# Design review: a nanobody against an actinomycete Aha1-like protein

The target is an Activator of Hsp90 ATPase homologue 1/2-like C-terminal domain-containing protein from Actinomycetes. All structures and outcomes here are computed predictions, with no binding measured.

Target sequence: MSPTPTGRLFGDDLVLTRTFRAPIDDVWASLTEPDRTARWFGPWQGDAAPGRPIKVQMAQEEDQPWMDMTIDACERPRRLALSAVDDYGAWHLDLTLTETAGVTELRFTQHLTGKESVGEVGPGWEYYLDLLVASRDGTPAPTFDDYYPAMKEHFESQR

Starting nanobody: QVQLVETGGGLVQAGGSLRLSCVASGGTVSNYDTGWFRQAPGKERDFVAGISRILGIIYYQDSVKGRFTISRDNAKNTVYLQMNSLKPEDTAVYYCKASNSGGSYSEEAVEVWGRGTLVTVSS

Numbering runs sequentially along each chain and follows no antibody scheme.

The starting binder centres on the target loop from Asp86 to Tyr88. Binder Ser52 and Tyr59 hydrogen-bond to target Asp86, CDR3 hydrogen-bonds to target Asp87, and framework Phe37 and Phe47 lie against target Tyr88. In CDR2, binder Leu55 reaches a hydrophobic patch formed by target Met58, Trp91, Trp125 and Tyr128.

## CDR2 and the target's acidic loops

The first variant changes isoleucine 57 to lysine, tyrosine 59 to tryptophan and serine 106 to tyrosine. Computed binding goes down, so the starting design remains the current lead. Originally, binder Ile57 rests on target Trp91, Tyr59 bonds to target Asp86, and Ser106 in CDR3 grazes target Lys55. The variant cannot be placed reliably, leaving its new contacts unknown.

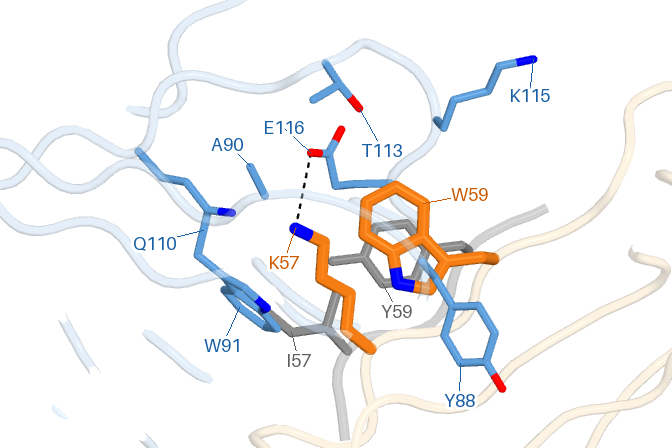
Tyrosine 59 to tryptophan and isoleucine 57 to lysine near target Tyr88, Trp91 and Lys115, with old side chains gray, new ones orange and target residues blue. Here and below, any dashes link polar atoms that lie close in one sampled model; the text follows the consensus of the predictions, so the two can differ.

With serine 52 to methionine alone, computed binding goes up, and this becomes the current lead. The position trades its hydrogen bond to target Asp86 for packing against target Met58, Glu61 and Pro65. The binder shifts, bringing its Ile54 onto target Glu61 and its Leu55 from target Met58 to Gly124, while CDR1 loses hydrogen bonds. The longer, nonpolar side chain seems to favor this new seating.

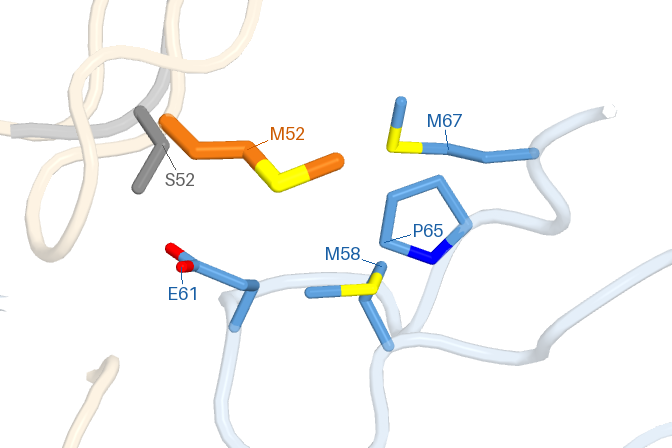
Serine 52 to methionine near target Met58, Glu61, Pro65 and Met67, with the old binder overlaid on the new pose.

Changing asparagine 31 to arginine, aspartate 33 to lysine and glutamate 111 to histidine sends computed binding up, and all three carry forward. The pose shifts again, and binder Arg31 lies against target Pro149, which asparagine only brushes. Binder Asp33 sits near the like charges of target Glu61 and Glu62, whereas lysine bonds to the Glu62 backbone and forms a salt bridge with target Asp63. Binder His111 makes no lasting contact. Relief of repulsion is plausible, but no substitution is isolated.

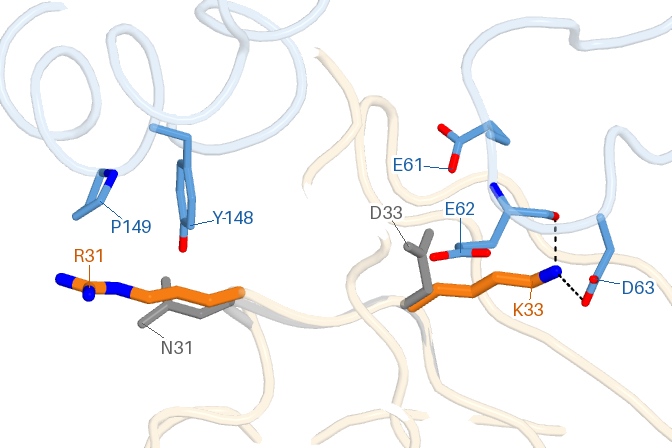
Aspartate 33 to lysine and asparagine 31 to arginine, with target Glu61, Glu62, Asp63 and Pro149.

Glycine 56 to phenylalanine takes computed binding down and is dropped. This CDR2 glycine has no stable partner, while the ring meets target Glu120. An aromatic group may gain little beside a carboxylate, or the loop may need glycine's flexibility.

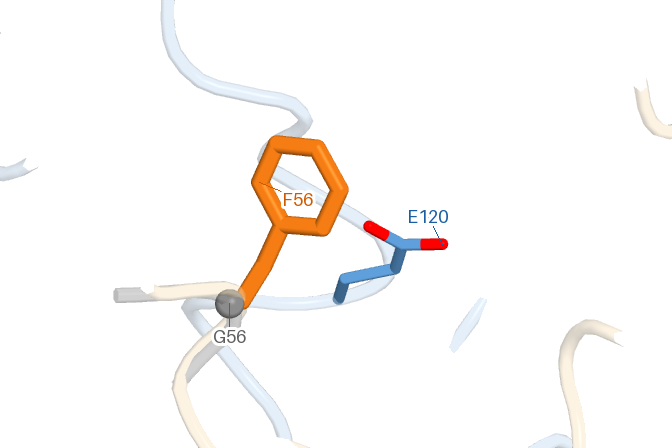
Glycine 56 to phenylalanine beside target Glu120.

## CDR1, CDR3 and the surface around target Leu131

The next variant combines lysine 33 to serine, isoleucine 58 to tyrosine and tyrosine 105 to leucine. Computed binding goes up, making it the current lead. Binder Ser33 stays against target Glu62 without the salt bridge, and binder position 58 gives up its contact with target Tyr88. In CDR3, leucine reaches target Gln60, Leu131 and Ala141, where tyrosine has no settled contact. That largely nonpolar surface should suit leucine, though the gain belongs to the combination.

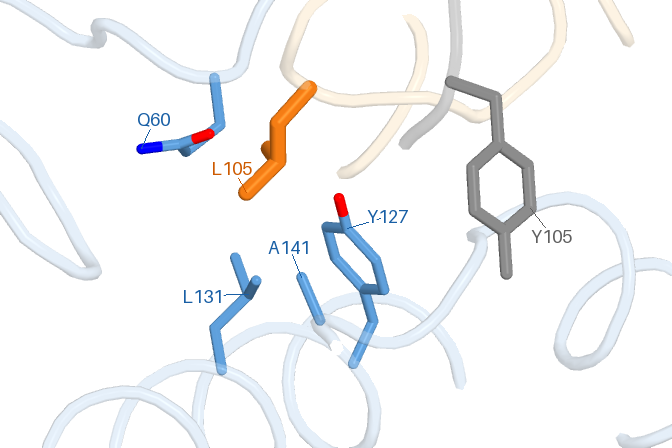
Tyrosine 105 to leucine near target Gln60, Leu131 and Ala141, with the old binder overlaid on the new pose.

When leucine 105 changes to proline, computed binding goes down sharply. The binder adopts another pose, with Pro105 against target Lys55 and Trp66, away from Leu131. Proline's short reach and constrained backbone may both contribute. Leucine stays.

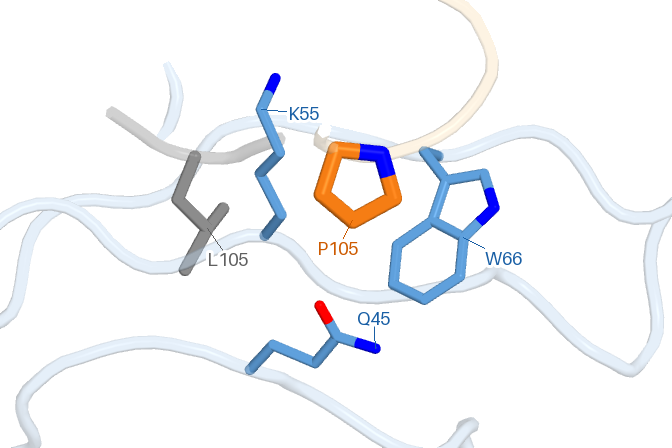
Leucine 105 to proline near target Lys55 and Trp66, with the old binder overlaid on the new pose.

## The CDR2 tip and its neighbours

Arginine 53 to leucine, glycine 56 to phenylalanine and isoleucine 57 to glutamine together bring computed binding down. Binder Arg53 forms salt bridges with target Glu62 and Asp145; leucine, in a different pose, lies on target Pro65 and Met67. Binder Phe56 finds target Gly124 and Tyr128, and Gln57 hydrogen-bonds to target Gln110. These contacts apparently fail to cover the losses, and the current lead stands.

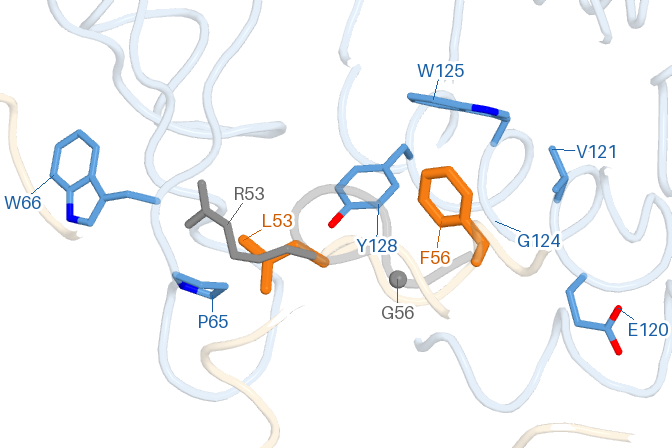
Arginine 53 to leucine and glycine 56 to phenylalanine near target Pro65, Gly124 and Tyr128, with the old binder overlaid on the new pose.

For tyrosine 32 to aspartate, serine 33 to lysine and isoleucine 57 to glutamine, computed binding goes far down. The binder sits differently, its position 33 leaving target Glu62 to pair with Asp86. Binder Asp32 replaces a residue with no stable contact and only skims target Pro65 and Trp66. Binder Gln57 hydrogen-bonds to target Trp91 but lacks isoleucine's contact with target Met67. None is kept.

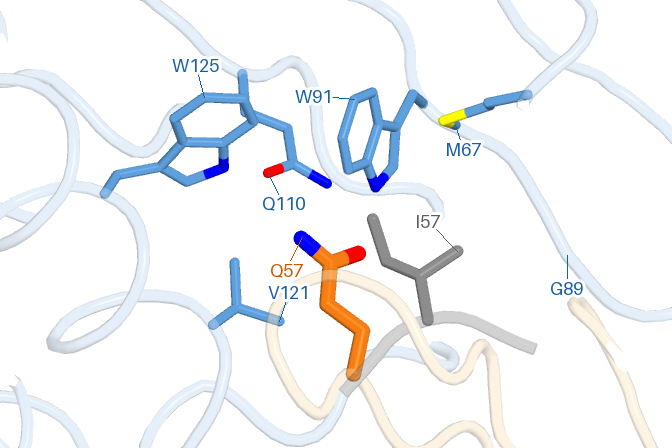
Isoleucine 57 to glutamine among target Met67, Trp91 and Val121.

Combining serine 33 to lysine, arginine 53 to leucine and glutamate 108 to leucine drives computed binding steeply down. Binder Leu53 keeps the backbone hydrogen bond to target Glu61 but cannot make arginine's salt bridges. Binder Lys33 pairs with target Asp63 as binder Lys97 loses that partner, and position 108 has no persistent contact either way. Lost charge pairing may contribute, and the set is discarded.

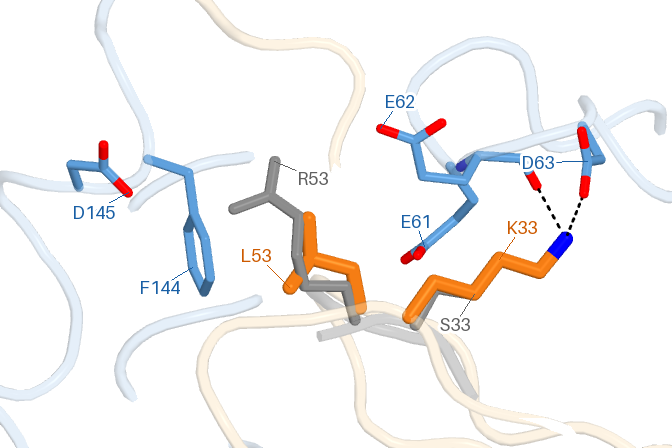
Arginine 53 to leucine and serine 33 to lysine, with target Glu61, Glu62, Asp63 and Asp145.

A variant carrying serine 30 to asparagine, methionine 52 to valine and leucine 55 to isoleucine sees computed binding go down and is set aside. Binder Asn30 keeps the hydrogen bond to target Tyr148 and adds one to Glu120. Valine exchanges target Met67 for Pro65, while isoleucine leaves target Trp91 and gains Phe41 and Met58. Side chains branched near the backbone may fit less well here, but the contacts give no clear explanation.

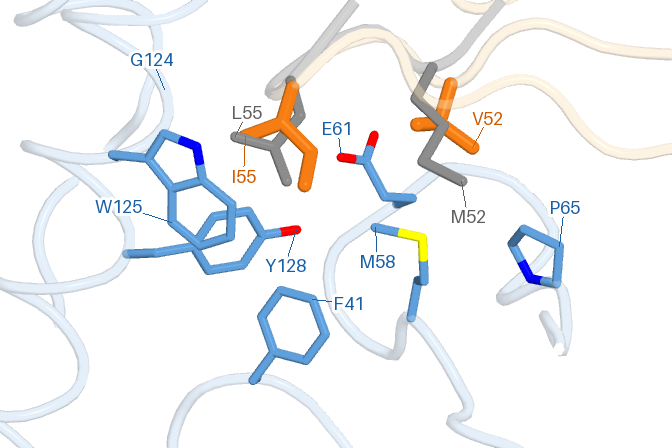
Leucine 55 to isoleucine and methionine 52 to valine, with target Phe41, Met58, Pro65 and Trp125.

After glycine 56 to lysine, isoleucine 57 to methionine and leucine 105 to methionine, computed binding is down by a wide margin. In a different pose, binder Lys56 pairs with target Glu61, and Met57 touches target Trp91, Val121 and Trp125. Binder position 105 leaves the target's Leu131 surface for Trp66. The new salt bridge seems a poor exchange for the old arrangement, which is retained.

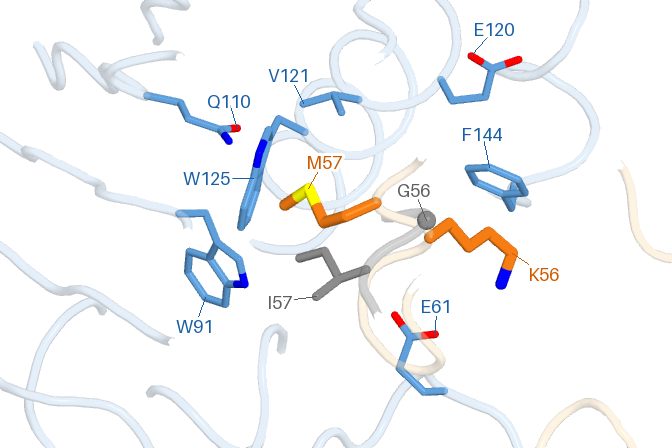
Isoleucine 57 to methionine and glycine 56 to lysine, with target Glu61, Trp91, Trp125 and Phe144.

## Target Glu61 to Asp63 and the aromatic patch

On its own, serine 33 to lysine sends computed binding far down. Lysine keeps serine's contact with target Glu62, adding a bond to its backbone and a salt bridge to target Asp63. Binder Ser99 also bonds to target Glu62, but binder Arg53 stops packing against it. Crowding there is a possible cause, and serine stays. The earlier gain with lysine may therefore reflect removal of aspartate, or the accompanying substitutions.

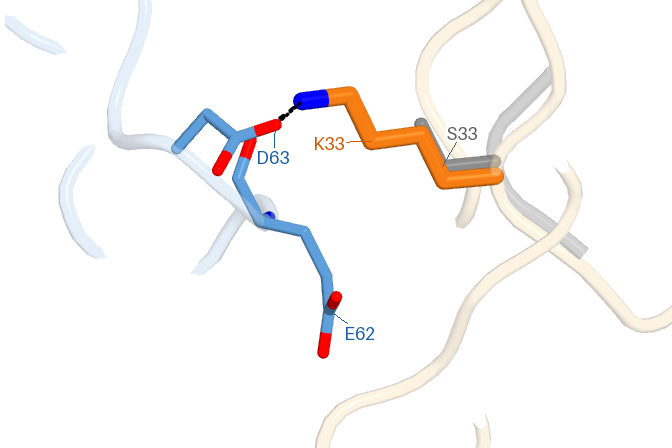
Serine 33 to lysine beside target Glu62 and Asp63.

With arginine 31 to glutamine, leucine 55 to phenylalanine and tyrosine 59 to histidine, computed binding goes down heavily. The pose changes: binder position 31 moves from target Pro149 to Asp63, and position 59 from target Pro65 to Glu116. Phenylalanine keeps leucine's partners, target Trp91, Gly124, Trp125 and Tyr128, so those contacts do not explain the loss. The current lead is unchanged.

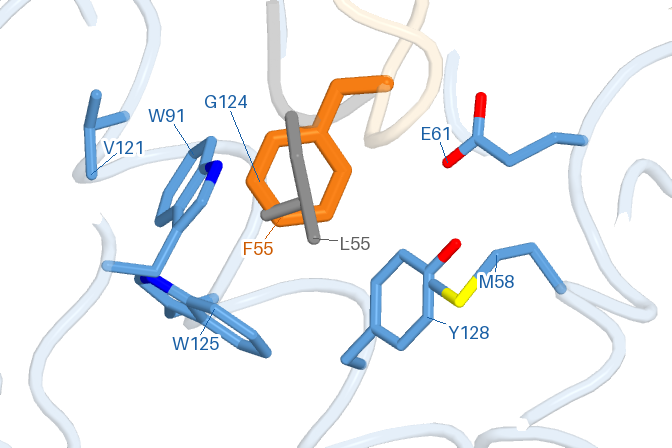
Leucine 55 to phenylalanine among target Trp91, Gly124, Trp125 and Tyr128.

Another variant makes leucine 55 to alanine, glycine 56 to histidine and serine 101 to tyrosine. Computed binding goes down, and it is not adopted. Alanine still touches target Trp91 but no longer reaches the helix bearing Trp125 and Tyr128, while histidine meets target Glu120. In CDR3, tyrosine loses serine's hydrogen bonds to target Glu62. Either loss could matter.

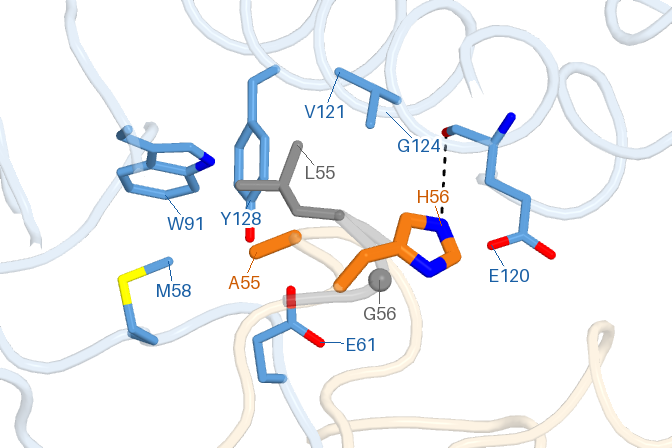
Leucine 55 to alanine and glycine 56 to histidine, with target Trp91, Glu120 and Tyr128.

## Charged side chains of CDR2 and CDR3

Serine 30 to methionine, arginine 53 to tyrosine and lysine 97 to tyrosine push computed binding sharply down. Methionine touches target Tyr148 without serine's hydrogen bond. Binder Tyr53 lies on target Phe144 and hydrogen-bonds to Asp145, while binder Tyr97 scarcely reaches target Asp63. Both positions lose their salt bridges, a likely cost on this acidic surface, and nothing carries forward.

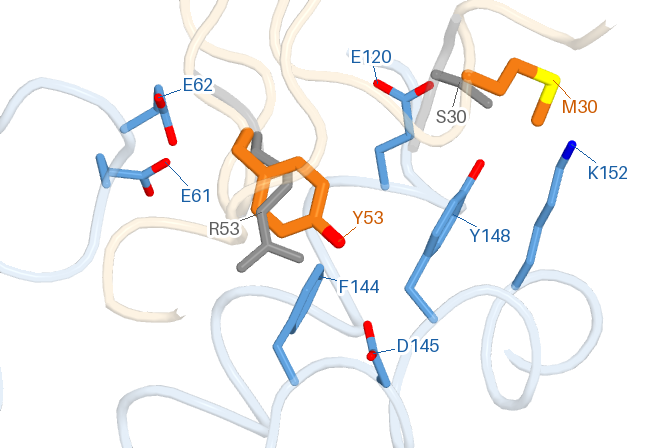
Arginine 53 to tyrosine and serine 30 to methionine, with target Glu62, Phe144, Asp145 and Tyr148.

Arginine 53 to leucine, as a single substitution, takes computed binding far down. The links to target Glu61, Glu62 and Asp145 disappear, and leucine rests on target Pro65 in another pose. This suggests that arginine, which stays, helps hold the binder's orientation.

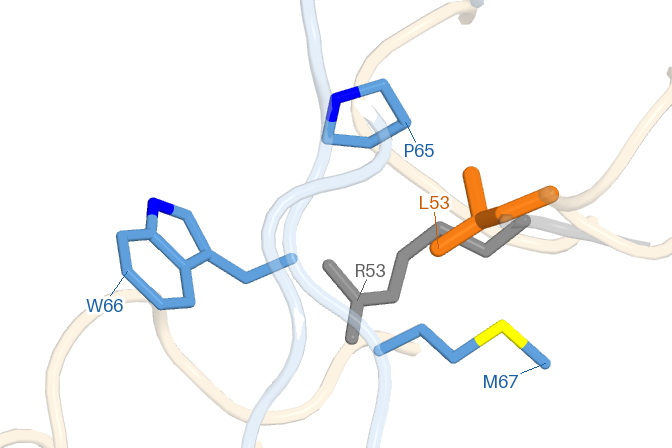
Arginine 53 to leucine near target Pro65, Trp66 and Met67, with the old binder overlaid on the new pose.

When only glutamate 108 changes to leucine, computed binding goes down steeply, so glutamate is kept. Neither side chain at this CDR3 position holds a target contact. Yet the pose shifts, binder Ser30 loses its bond to target Tyr148, and Arg53 loses its packing against target Glu62. The effect appears indirect, and its cause is unclear.

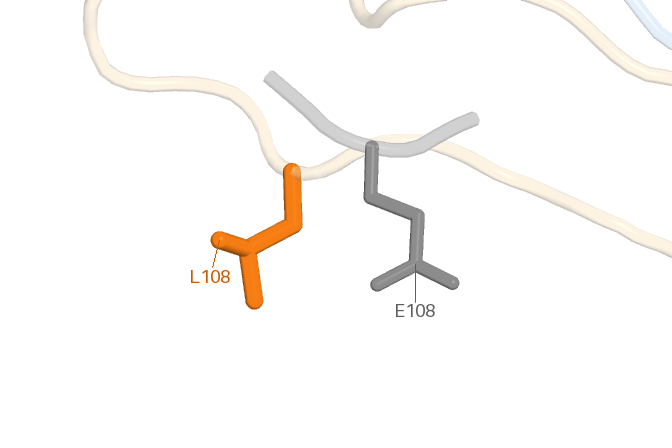
Glutamate 108 to leucine, with the old binder overlaid on the new pose and no target residue near enough to draw.

## The interface as a whole

The best design is the variant that introduces Ser33, Tyr58 and Leu105, on top of Met52, Arg31 and His111. Its computed binding is far above that of the start, and its predicted interface is moderately confident.

Final nanobody: QVQLVETGGGLVQAGGSLRLSCVASGGTVSRYSTGWFRQAPGKERDFVAGIMRILGIYYYQDSVKGRFTISRDNAKNTVYLQMNSLKPEDTAVYYCKASNSGGSLSEEAVHVWGRGTLVTVSS

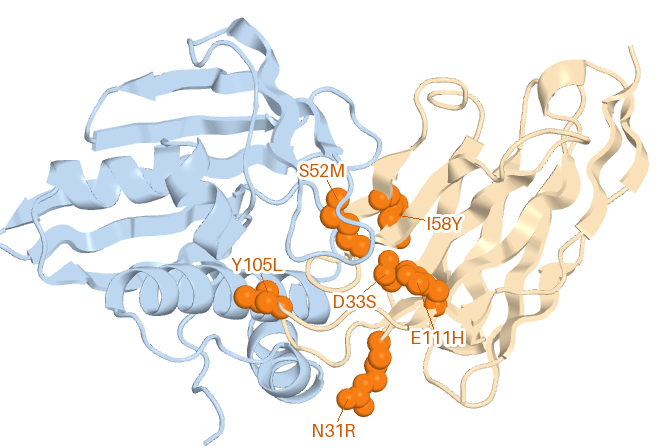
The final complex, with the target pale blue, the binder pale orange and side chains that differ from the start as orange spheres.

The predictions favor a hydrophobic CDR2 surrounded by polar and charged contacts. Methionine at binder position 52 covers target Met58 and Met67, while aliphatic Ile54, Leu55 and Ile57 share target Trp91 and the helix from Gly124 to Tyr128. Binder Leu105 extends the packing to target Leu131 and Ala141.

The target's acidic residues favor positive charge in particular places: binder Arg53 between target Glu62 and Asp145, and probably Lys97 at target Asp63. Beside target Glu62, the binder fares best with a small serine at 33, and possibly at 101. Single substitutions support Met52, Arg53, Ser33, Leu105, Gly56 and Glu108, each against one alternative; the rest is inferred from contacts and combinations.

The predictions argue against bulk at binder position 56, lysine at 33, an uncharged residue at 53, proline at 105 and leucine at 108. An added salt bridge need not raise computed binding, and a residue that does not touch the target is not necessarily free to change.